The target is the HemN C-terminal domain-containing protein from Vibrio, and the binder is a 94-residue miniprotein.

Target sequence: MQSNLCLQLHSSLHMDSLTLLRYLTLQPMGICHFAEIQSSITDYLSHPIDKVLNTLQSSDCIHLKENRIALTDFGLDFVEMNNYT

Starting binder: QESESDEGSNVIYASLEIDDNTFARVKATFEGGLIEITITLFRGDKVTTFSFDANYLSAGGFDPDEPTPENRSKRVKFTRRYARLVILFILDEQ

Here is the predicted structure of the unmutated complex.
Amino acid sequence: MQSNLCLQLHSSLHMDSLTLLRYLTLQPMGICHFAEIQSSITDYLSHPIDKVLNTLQSSDCIHLKENRIALTDFGLDFVEMNNYT
Amino acid sequence: QESESDEGSNVIYASLEIDDNTFARVKATFEGGLIEITITLFRGDKVTTFSFDANYLSAGGFDPDEPTPENRSKRVKFTRRYARLVILFILDEQ
Repeated sequence: MQSNLCLQLHSSLHMDSLTLLRYLTLQPMGICHFAEIQSSITDYLSHPIDKVLNTLQSSDCIHLKENRIALTDFGLDFVEMNNYT
Repeated sequence: QESESDEGSNVIYASLEIDDNTFARVKATFEGGLIEITITLFRGDKVTTFSFDANYLSAGGFDPDEPTPENRSKRVKFTRRYARLVILFILDEQ
């Protein structure tokens, strides 16, 4: 079995993805309006928020609908897998 | 043996299209709360292989240790999503 400790190293996109997902875990039902999350976390991201959202949506970590963002079951799983790094 | 096919197997093979010139083939093995993943990434003429383990626990009703058809479907979905996410992180670092 190969092990690659580099997967525990945080790329800037990896860290930004965790920042956004962790914010959603603190929201009621894991749901947040787009404007609220944009104003709340953009200053903490290394990438434009649109890039982070596209990365997370394409990987099914979040659902985007109209002006809301919702955490998915996979998104929660991913956060929990990374809580101890 | 034939028990390692798609029917309840804890080994998943998947193919991903990342963009027009970027493809991946993925092998994932689920055992004992671990997922062992090998990704072969094709970028035009370049081929790169990444291998890693991930430690995870069931959340939201996903139990990866049982080789049932239902869990196989969940393993396939997990494999595709996780591999895509990791690939996007890798591509961003370059």

The structures and the binding outcomes discussed here all come from computation; nobody has measured an affinity for any of these designs.

The first mutant combines serine 51 to glutamine on strand 5, tyrosine 56 to isoleucine in the following loop, and arginine 84 to serine on the long C-terminal helix. In the starting design Ser51 has no steady contact, Tyr56 only grazes the target's Met81, and Arg84 lies against the target's Ser58. With all three in place, the interaction with the target is predicted to be weakened, so the starting design remains the working design. Gln51 and Ile56 find no steady partner, and Ser84 just brushes the target's Ser59, while the binder's Ile90 picks up Leu9. A likely reason is that the short serine reaches less of the surface than arginine did.

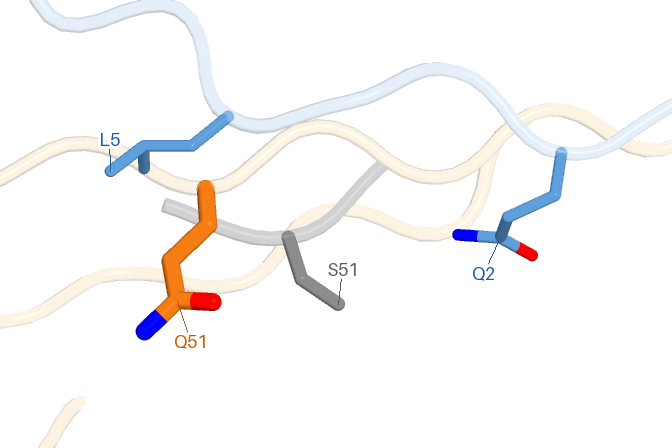
Serine 51 to glutamine in close-up, with the old side chain in gray, the new one in orange and the target's Gln2 and Leu5 in blue. In every panel, a dashed line is a polar contact in that particular model; a bond that most other predictions lack is treated as absent in the text.

The next mutant carries alanine 59 to lysine in the loop, plus arginine 84 to proline and aspartate 92 to glycine on the helix. Ala59 sits against the target's Asp77 and Arg84 against its Ser58. Asp92 does more: it packs on the target's Leu13, hydrogen-bonds to His47 and forms a salt bridge with Lys51. Carrying these substitutions, the binder is predicted to bind far worse than the working design, which stays unchanged. The modelled complex is too uncertain for new contacts to be read. Glycine has no side chain to replace aspartate's charge, which probably contributes, though the three effects can't be separated.

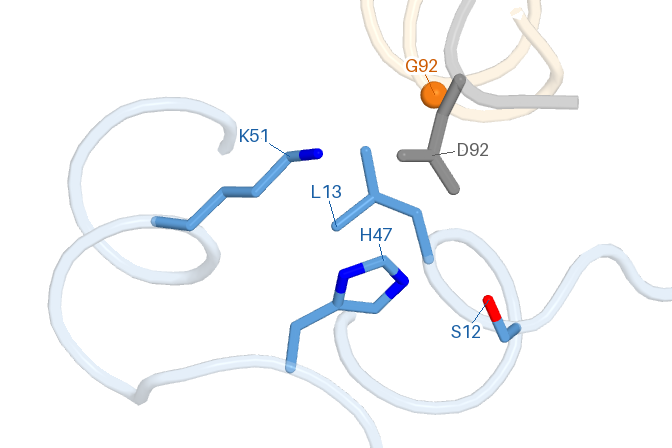
Aspartate 92 to glycine, with the variant laid onto the earlier design's pose and the target's Ser12, Leu13, His47 and Lys51 drawn.

Two aromatic helix residues change next: tyrosine 82 to glutamine and phenylalanine 89 to tyrosine. Tyr82 packs on the target's Phe74, Phe78 and Met81, and Phe89 on its Leu13, His14, Ser17 and Phe78. This mutant should bind the target much less tightly than the working design, by prediction, and is set aside. Its placement on the target is unreliable, so the contacts are lost from view. One plausible factor is that both substitutions bring polar groups into largely greasy surroundings.

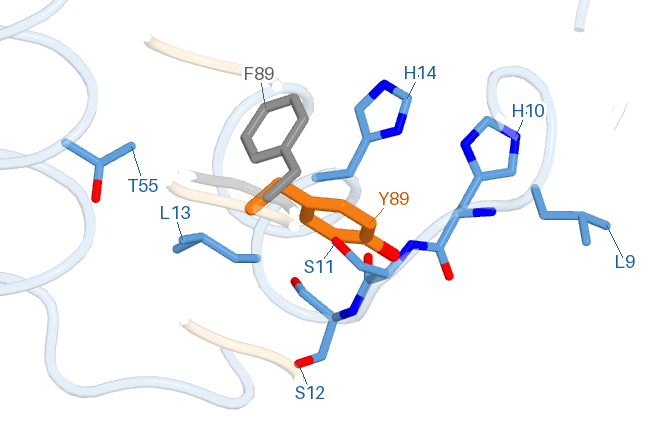
Phenylalanine 89 to tyrosine, with the variant laid onto the earlier design's pose and the target's Leu9, His10, Ser11, Ser12, Leu13, His14 and Thr55 drawn.

Another mutant has glutamate 36 to aspartate on strand 4, leucine 88 to arginine and aspartate 92 to glutamine. Glu36 makes no steady contact, Leu88 rests on the target's Thr55, and Asp92 has the Leu13, His47 and Lys51 contacts already described. The interaction with the target is predicted to be greatly weakened, and the working design stands. Again the model gives no trustworthy arrangement of the two chains. Glutamine is polar but uncharged, so it can't restore the salt bridge to the target's Lys51; that may be part of the cause, alongside the new charge at 88.

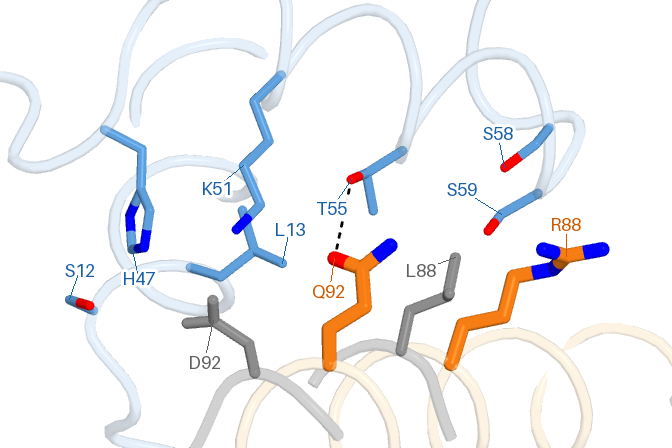
Aspartate 92 to glutamine and leucine 88 to arginine, with the target's Ser12, Leu13, His47, Lys51, Thr55, Ser58 and Ser59 drawn.

Next come valine 86 to phenylalanine and glutamate 93 to asparagine, both on the helix. Val86 makes only a marginal contact with the target's Leu7, and Glu93 sits against its Ser11. Carrying this pair, the binder is predicted to bind far worse than the working design, and neither substitution is kept. The predicted pose is too unsure to show what the new residues touch. Phenylalanine is much bulkier than valine and may not fit, but the pair leaves the cause open.

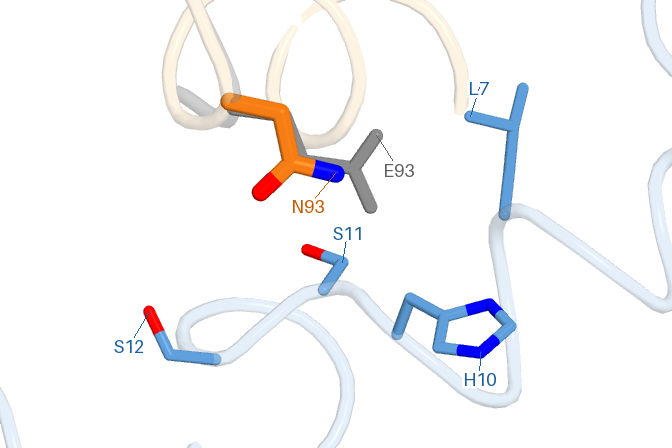
Glutamate 93 to asparagine, with the target's Leu7, His10, Ser11 and Ser12 drawn.

The same glutamate 93 to asparagine substitution returns with leucine 85 to serine and aspartate 92 to tyrosine. Leu85 packs on the target's Ser59 and Phe78; Asp92 and Glu93 hold the contacts given above. This mutant should bind the target far less tightly than the working design, according to the prediction, so nothing carries over. No dependable set of contacts emerges. The likeliest losses are leucine's greasy surface at 85 and the negative charge at 92, with no way to apportion them.

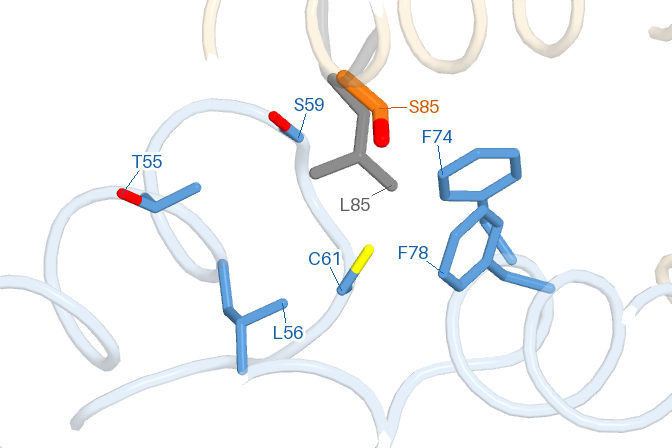
Leucine 85 to serine, with the variant laid onto the earlier design's pose and the target's Thr55, Leu56, Ser59, Cys61, Phe74 and Phe78 drawn.

Now alanine 59 becomes arginine and arginine 81 becomes asparagine. Ala59 touches the target's Asp77, while Arg81, on the helix, packs on Asp60 and Phe74 and forms a salt bridge with Asp60. In this mutant the interaction with the target is predicted to be strengthened, and both substitutions enter the working design. Arg59 forms a salt bridge with the target's Glu80, and Asn81 packs on Ser59 and Phe74. Placing a positive charge beside an acidic stretch of the target probably helps, and may offset the salt bridge given up at 81.

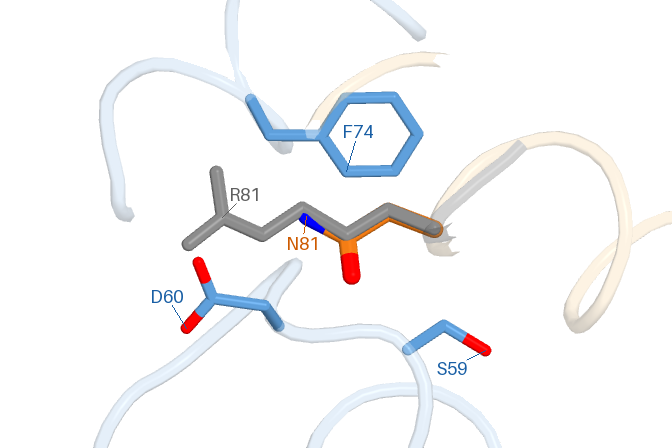
Arginine 81 to asparagine, with the target's Ser59, Asp60 and Phe74 drawn.

From this new working design, one mutant takes phenylalanine 50 to histidine and phenylalanine 52 to valine on strand 5, with phenylalanine 78 to tyrosine on the helix. Neither strand residue now has a steady contact; Phe78 packs on the target's Phe74 and Met81. Carrying all three, the binder is predicted to bind about as well as the working design, which is retained. His50 stays free and Val52 grazes Leu7. Tyr78 keeps Phe74, adds hydrogen bonds to that residue's backbone and to Asp77, and loses Met81. Nearby, the binder's Asn55 gains Met81 and its Leu57 gains Phe74 and Phe78. Tyrosine keeps the aromatic ring, which probably explains why the site tolerates it.

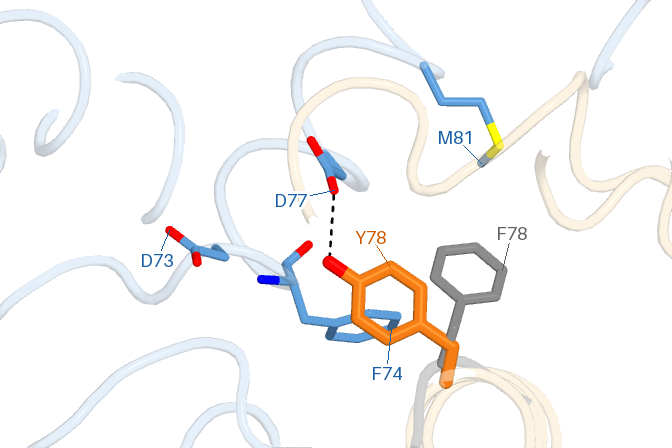
Phenylalanine 78 to tyrosine, with the target's Asp73, Phe74, Asp77 and Met81 drawn.

Serine 51 to glycine, asparagine 81 to methionine and isoleucine 90 to valine follow together. Ser51 skims the target's Ser3 and Asn4, Asn81 packs on Ser59 and Phe74, and Ile90 has no steady contact. This mutant should bind the target much less tightly than the working design, on the computed ranking, and is dropped. Gly51 and Val90 touch nothing steadily. Met81 keeps both of asparagine's partners and adds Asp60, while the binder's Tyr82 loses Phe74. These modest shifts don't account for so large a drop.

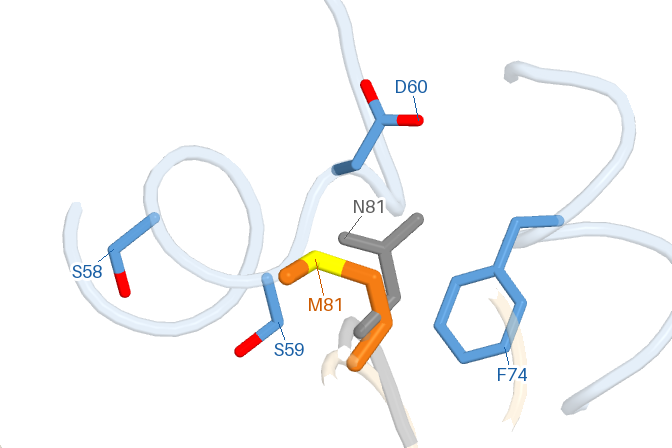
Asparagine 81 to methionine, with the target's Ser58, Ser59, Asp60 and Phe74 drawn.

The next pair is isoleucine 90 to leucine and aspartate 92 to glutamate. Ile90 still lacks a steady contact, and Asp92 still packs on the target's Leu13, hydrogen-bonds to His47 and pairs with Lys51. The interaction with the target is predicted to be greatly weakened, and the working design holds. Leu90 gains nothing. Glu92 packs on Leu13 and His47, but its hydrogen bond and salt bridge are gone. The charge is the same, so the extra length of glutamate is a reasonable suspect.

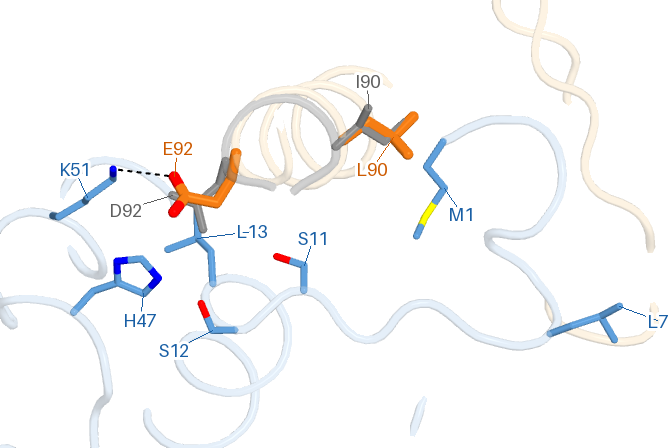
Aspartate 92 to glutamate and isoleucine 90 to leucine, with the target's Met1, Leu7, Ser11, Ser12, Leu13, His47 and Lys51 drawn.

Phenylalanine 52 to isoleucine is then paired with leucine 85 to phenylalanine. Phe52 has no steady partner, whereas Leu85 packs on the target's Ser59 and Phe78. With this pair, the binder is predicted to bind far worse than the working design, so both are discarded. The model can't settle on a binding arrangement. Phenylalanine's greater bulk at 85 may be hard to accommodate.

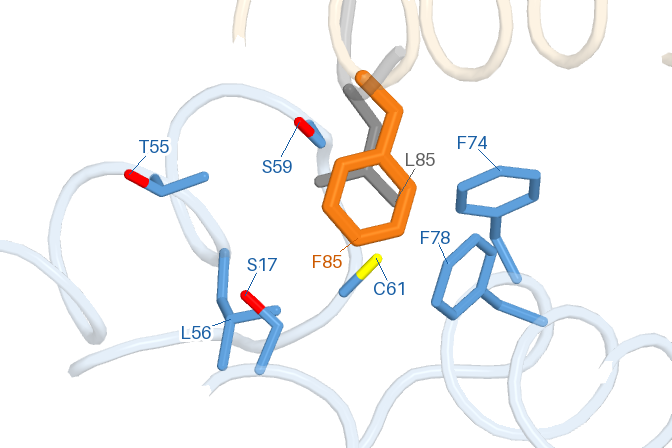
Leucine 85 to phenylalanine in the mutant that also carries isoleucine 52, with the target's Ser17, Thr55, Leu56, Ser59, Cys61, Phe74 and Phe78 drawn.

Position 52 changes again, phenylalanine to leucine, together with tyrosine 82 to serine. Phe52 is idle; Tyr82 covers the target's Phe74, Phe78 and Met81. This mutant should bind the target less tightly than the working design, as predicted, and isn't carried forward. Leu52 grazes the target's Leu5, and the binder's Phe50 now packs on that same residue. Ser82 keeps only Phe74. The small serine probably can't cover what the tyrosine ring did.

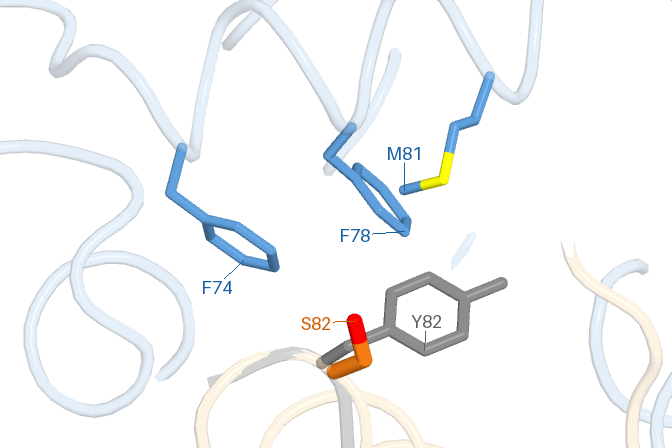
Tyrosine 82 to serine, with the target's Phe74, Phe78 and Met81 drawn.

Leucine 85 to phenylalanine appears once more, now with threonine 49 to asparagine on strand 5 and arginine 59 to tyrosine in the loop. Thr49 touches nothing steadily, Arg59 holds its salt bridge with the target's Glu80, and Leu85 packs on Ser59 and Phe78. The interaction with the target is predicted to be greatly weakened, leaving the working design as it was. The pose is again too doubtful to interpret. Tyrosine can't replace arginine's positive charge, which may add to any crowding at 85.

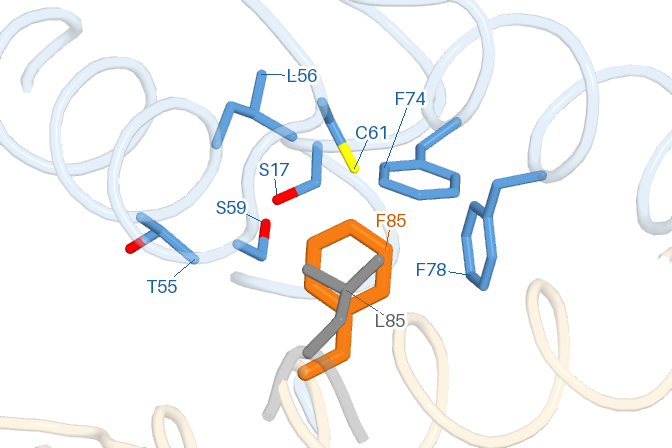
Leucine 85 to phenylalanine in the mutant that also carries asparagine 49 and tyrosine 59, with the target's Ser17, Thr55, Leu56, Ser59, Cys61, Phe74 and Phe78 drawn.

Asparagine 55 to phenylalanine, leucine 85 to isoleucine and glutamate 93 to lysine come next. Asn55 glances off the target's Met81, Leu85 packs on Ser59 and Phe78, and Glu93 on Ser11. Carrying them, the binder is predicted to bind like the working design, and they aren't adopted. Phe55 has the same slight contact as before, and Ile85 keeps both leucine partners. Lys93 moves to Leu9, packing on it and hydrogen-bonding to its backbone. Isoleucine is about leucine's size and equally greasy, which probably makes it an easy exchange.

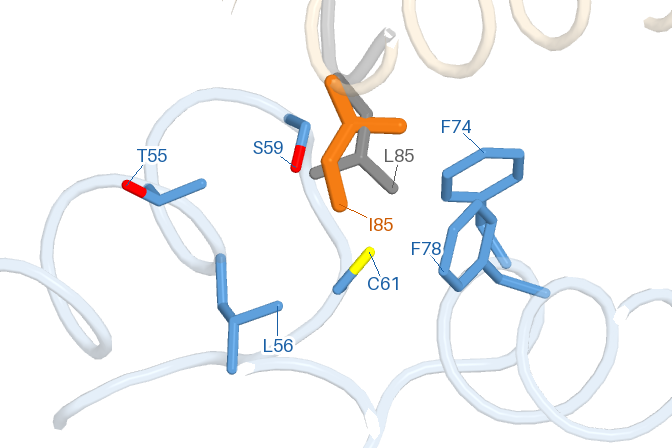
Leucine 85 to isoleucine, with the target's Thr55, Leu56, Ser59, Cys61, Phe74 and Phe78 drawn.

Another triple has serine 9 to lysine in an N-terminal loop, serine 51 to isoleucine, and glutamate 93 to alanine. Ser9 is away from the target, Ser51 skims Ser3 and Asn4, and Glu93 packs on Ser11. This mutant should bind the target more tightly than the working design, by prediction, and all three substitutions are kept. Lys9 remains without a contact, Ile51 lightly touches Asn4 and Leu5, and Ala93 still packs on Ser11. The binder's Asp92 gains hydrogen bonds to Ser11 and to the backbones of Ser12 and Leu13, but loses its salt bridge with Lys51. Those added hydrogen bonds may be the main benefit, though no single substitution can claim it.

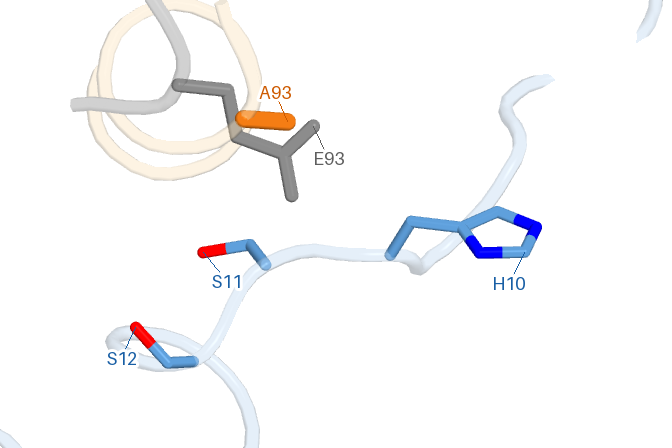
Glutamate 93 to alanine, with the target's His10, Ser11 and Ser12 drawn.

Building on that, a mutant takes isoleucine 12 to valine on strand 2, aspartate 53 to isoleucine on strand 5, and leucine 57 to proline in the loop. None of the three original residues has a steady contact with the target. The interaction with the target is predicted to be strengthened, and all three join the working design. Val12 still touches nothing, Ile53 brushes the target's Ser3, and Pro57 packs on Asp77. Around them, the binder's Ser58 gains a hydrogen bond to Glu80, Arg59 packs on Asp73, and Ile90 reaches Leu9. Proline is a rigid residue and may steady the loop, but that remains a guess within a triple.

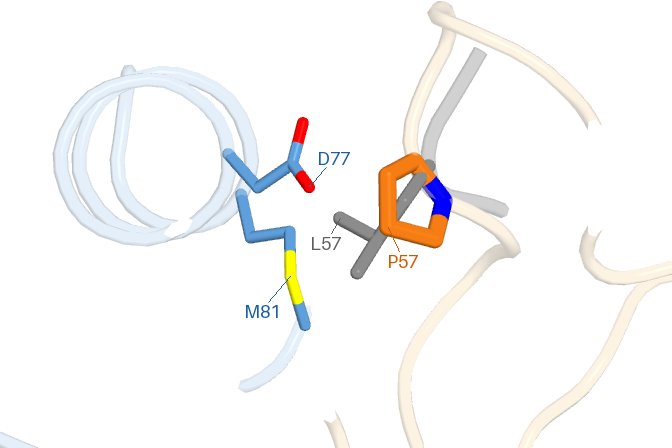
Leucine 57 to proline, with the target's Asp77 and Met81 drawn.

Against this working design, glycine 60 to serine in the loop is combined with leucine 88 to aspartate and phenylalanine 89 to isoleucine. Gly60 has no steady contact and Leu88 packs on the target's Thr55. Phe89 now packs on Leu5, Leu13, His14, Ser17 and Phe78, and its backbone hydrogen-bonds to Ser11. Carrying these substitutions, the binder is predicted to bind far worse than the working design, and none is kept. Ser60 is idle, Asp88 grazes Leu13 and Thr55, and Ile89 retains only Leu13 and His14. Pro57 gains Glu80 and Asp92 regains Lys51, but Ser58 loses Glu80 and Arg59 loses Asp73. Isoleucine lacks the broad aromatic ring, a likely part of the loss.

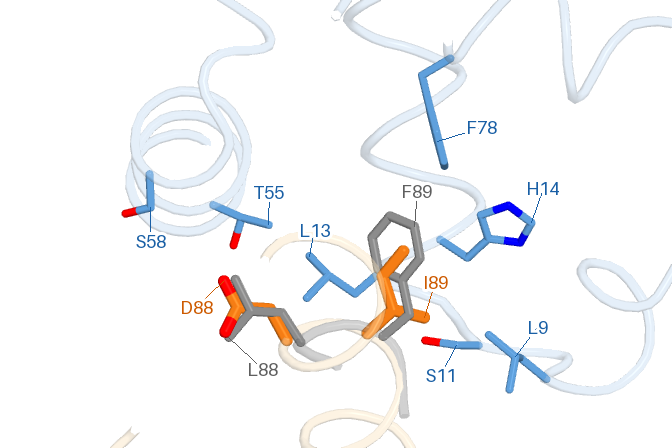
Phenylalanine 89 to isoleucine and leucine 88 to aspartate, with the target's Leu9, Ser11, Leu13, His14, Thr55, Ser58 and Phe78 drawn.

Arginine 84 to phenylalanine, leucine 88 to glutamine and phenylalanine 89 to leucine form another helix triple. Arg84 packs on the target's Ser58 and Ser59; Leu88 and Phe89 have the contacts just described. This mutant should bind the target far less tightly than the working design, the prediction says, so the working design is unchanged. Phe84 keeps both serines, and Gln88 keeps Thr55 while adding a hydrogen bond to Ser58. Leu89 packs on Leu9, Leu13 and His14, but misses Leu5, Ser17, Phe78 and the backbone bond to Ser11. Asp92 regains Lys51 and loses its hydrogen bonds to Ser12. The narrower reach of leucine at 89 is the most visible deficit.

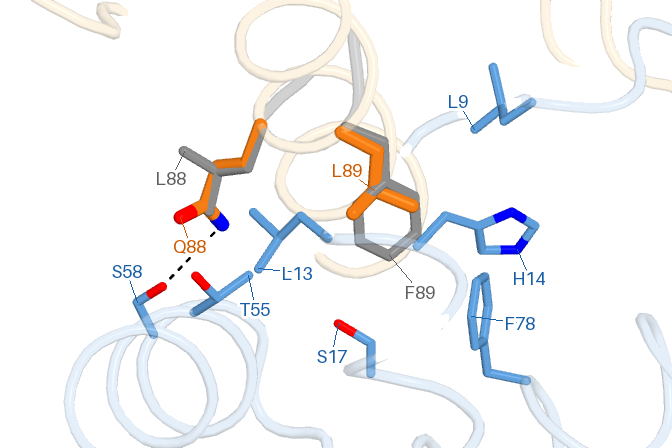
Phenylalanine 89 to leucine and leucine 88 to glutamine, with the target's Leu9, Leu13, His14, Ser17, Thr55, Ser58 and Phe78 drawn.

The best design overall is therefore the one with valine 12, isoleucine 53 and proline 57 added to lysine 9, isoleucine 51, arginine 59, asparagine 81 and alanine 93. It is predicted to bind far more tightly than the starting binder.

Best design: QESESDEGKNVVYASLEIDDNTFARVKATFEGGLIEITITLFRGDKVTTFIFIANYPSRGGFDPDEPTPENRSKRVKFTRNYARLVILFILDAQ

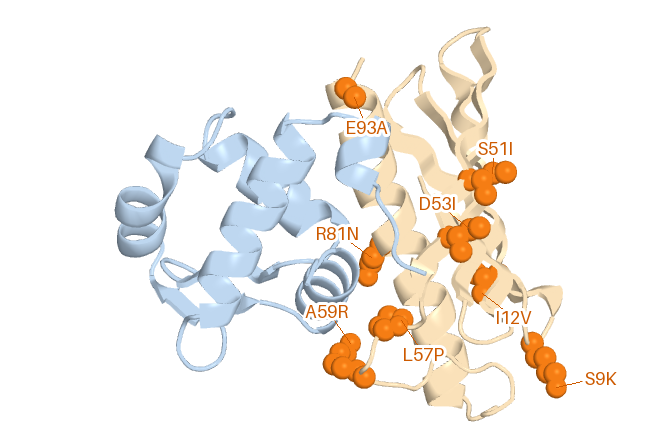
The whole final complex, with the target in pale blue, the binder in pale orange and the side chains that differ from the start as orange spheres.

What the predictions favor for this target is a helix that presents a mostly greasy face with a well-placed acid near its end. Position 89 wants phenylalanine, which reaches the target's Leu5, Leu13, His14, Ser17 and Phe78; tyrosine, isoleucine and leucine all appear in much weaker mutants. Position 82 favors tyrosine over glutamine or serine, and 78 accepts phenylalanine or tyrosine. At 85, leucine or isoleucine suits the target's Ser59 and Phe78, while serine and phenylalanine are best avoided. Leucine is the safe choice at 88, since arginine, aspartate and glutamine all accompany large losses.

Position 92 calls for aspartate specifically. Glycine, glutamine, tyrosine and even glutamate coincide with large predicted losses, and aspartate can serve the target's His47, Lys51 and the stretch from Ser11 to Leu13. Next to it, 93 does well with small alanine and tolerates lysine, while asparagine appears only in poor mutants. At 81, asparagine is favored over methionine, and it sits in a better design than the original arginine.

In the loop, arginine at 59 faces the target's acidic Asp73, Asp77 and Glu80, and proline at 57 belongs to an improved design. Lysine at 59 has been modelled only alongside disruptive-looking helix changes, so it isn't fairly judged. Nearly all these substitutions came in groups, so each preference is a lead to test singly, not a settled rule.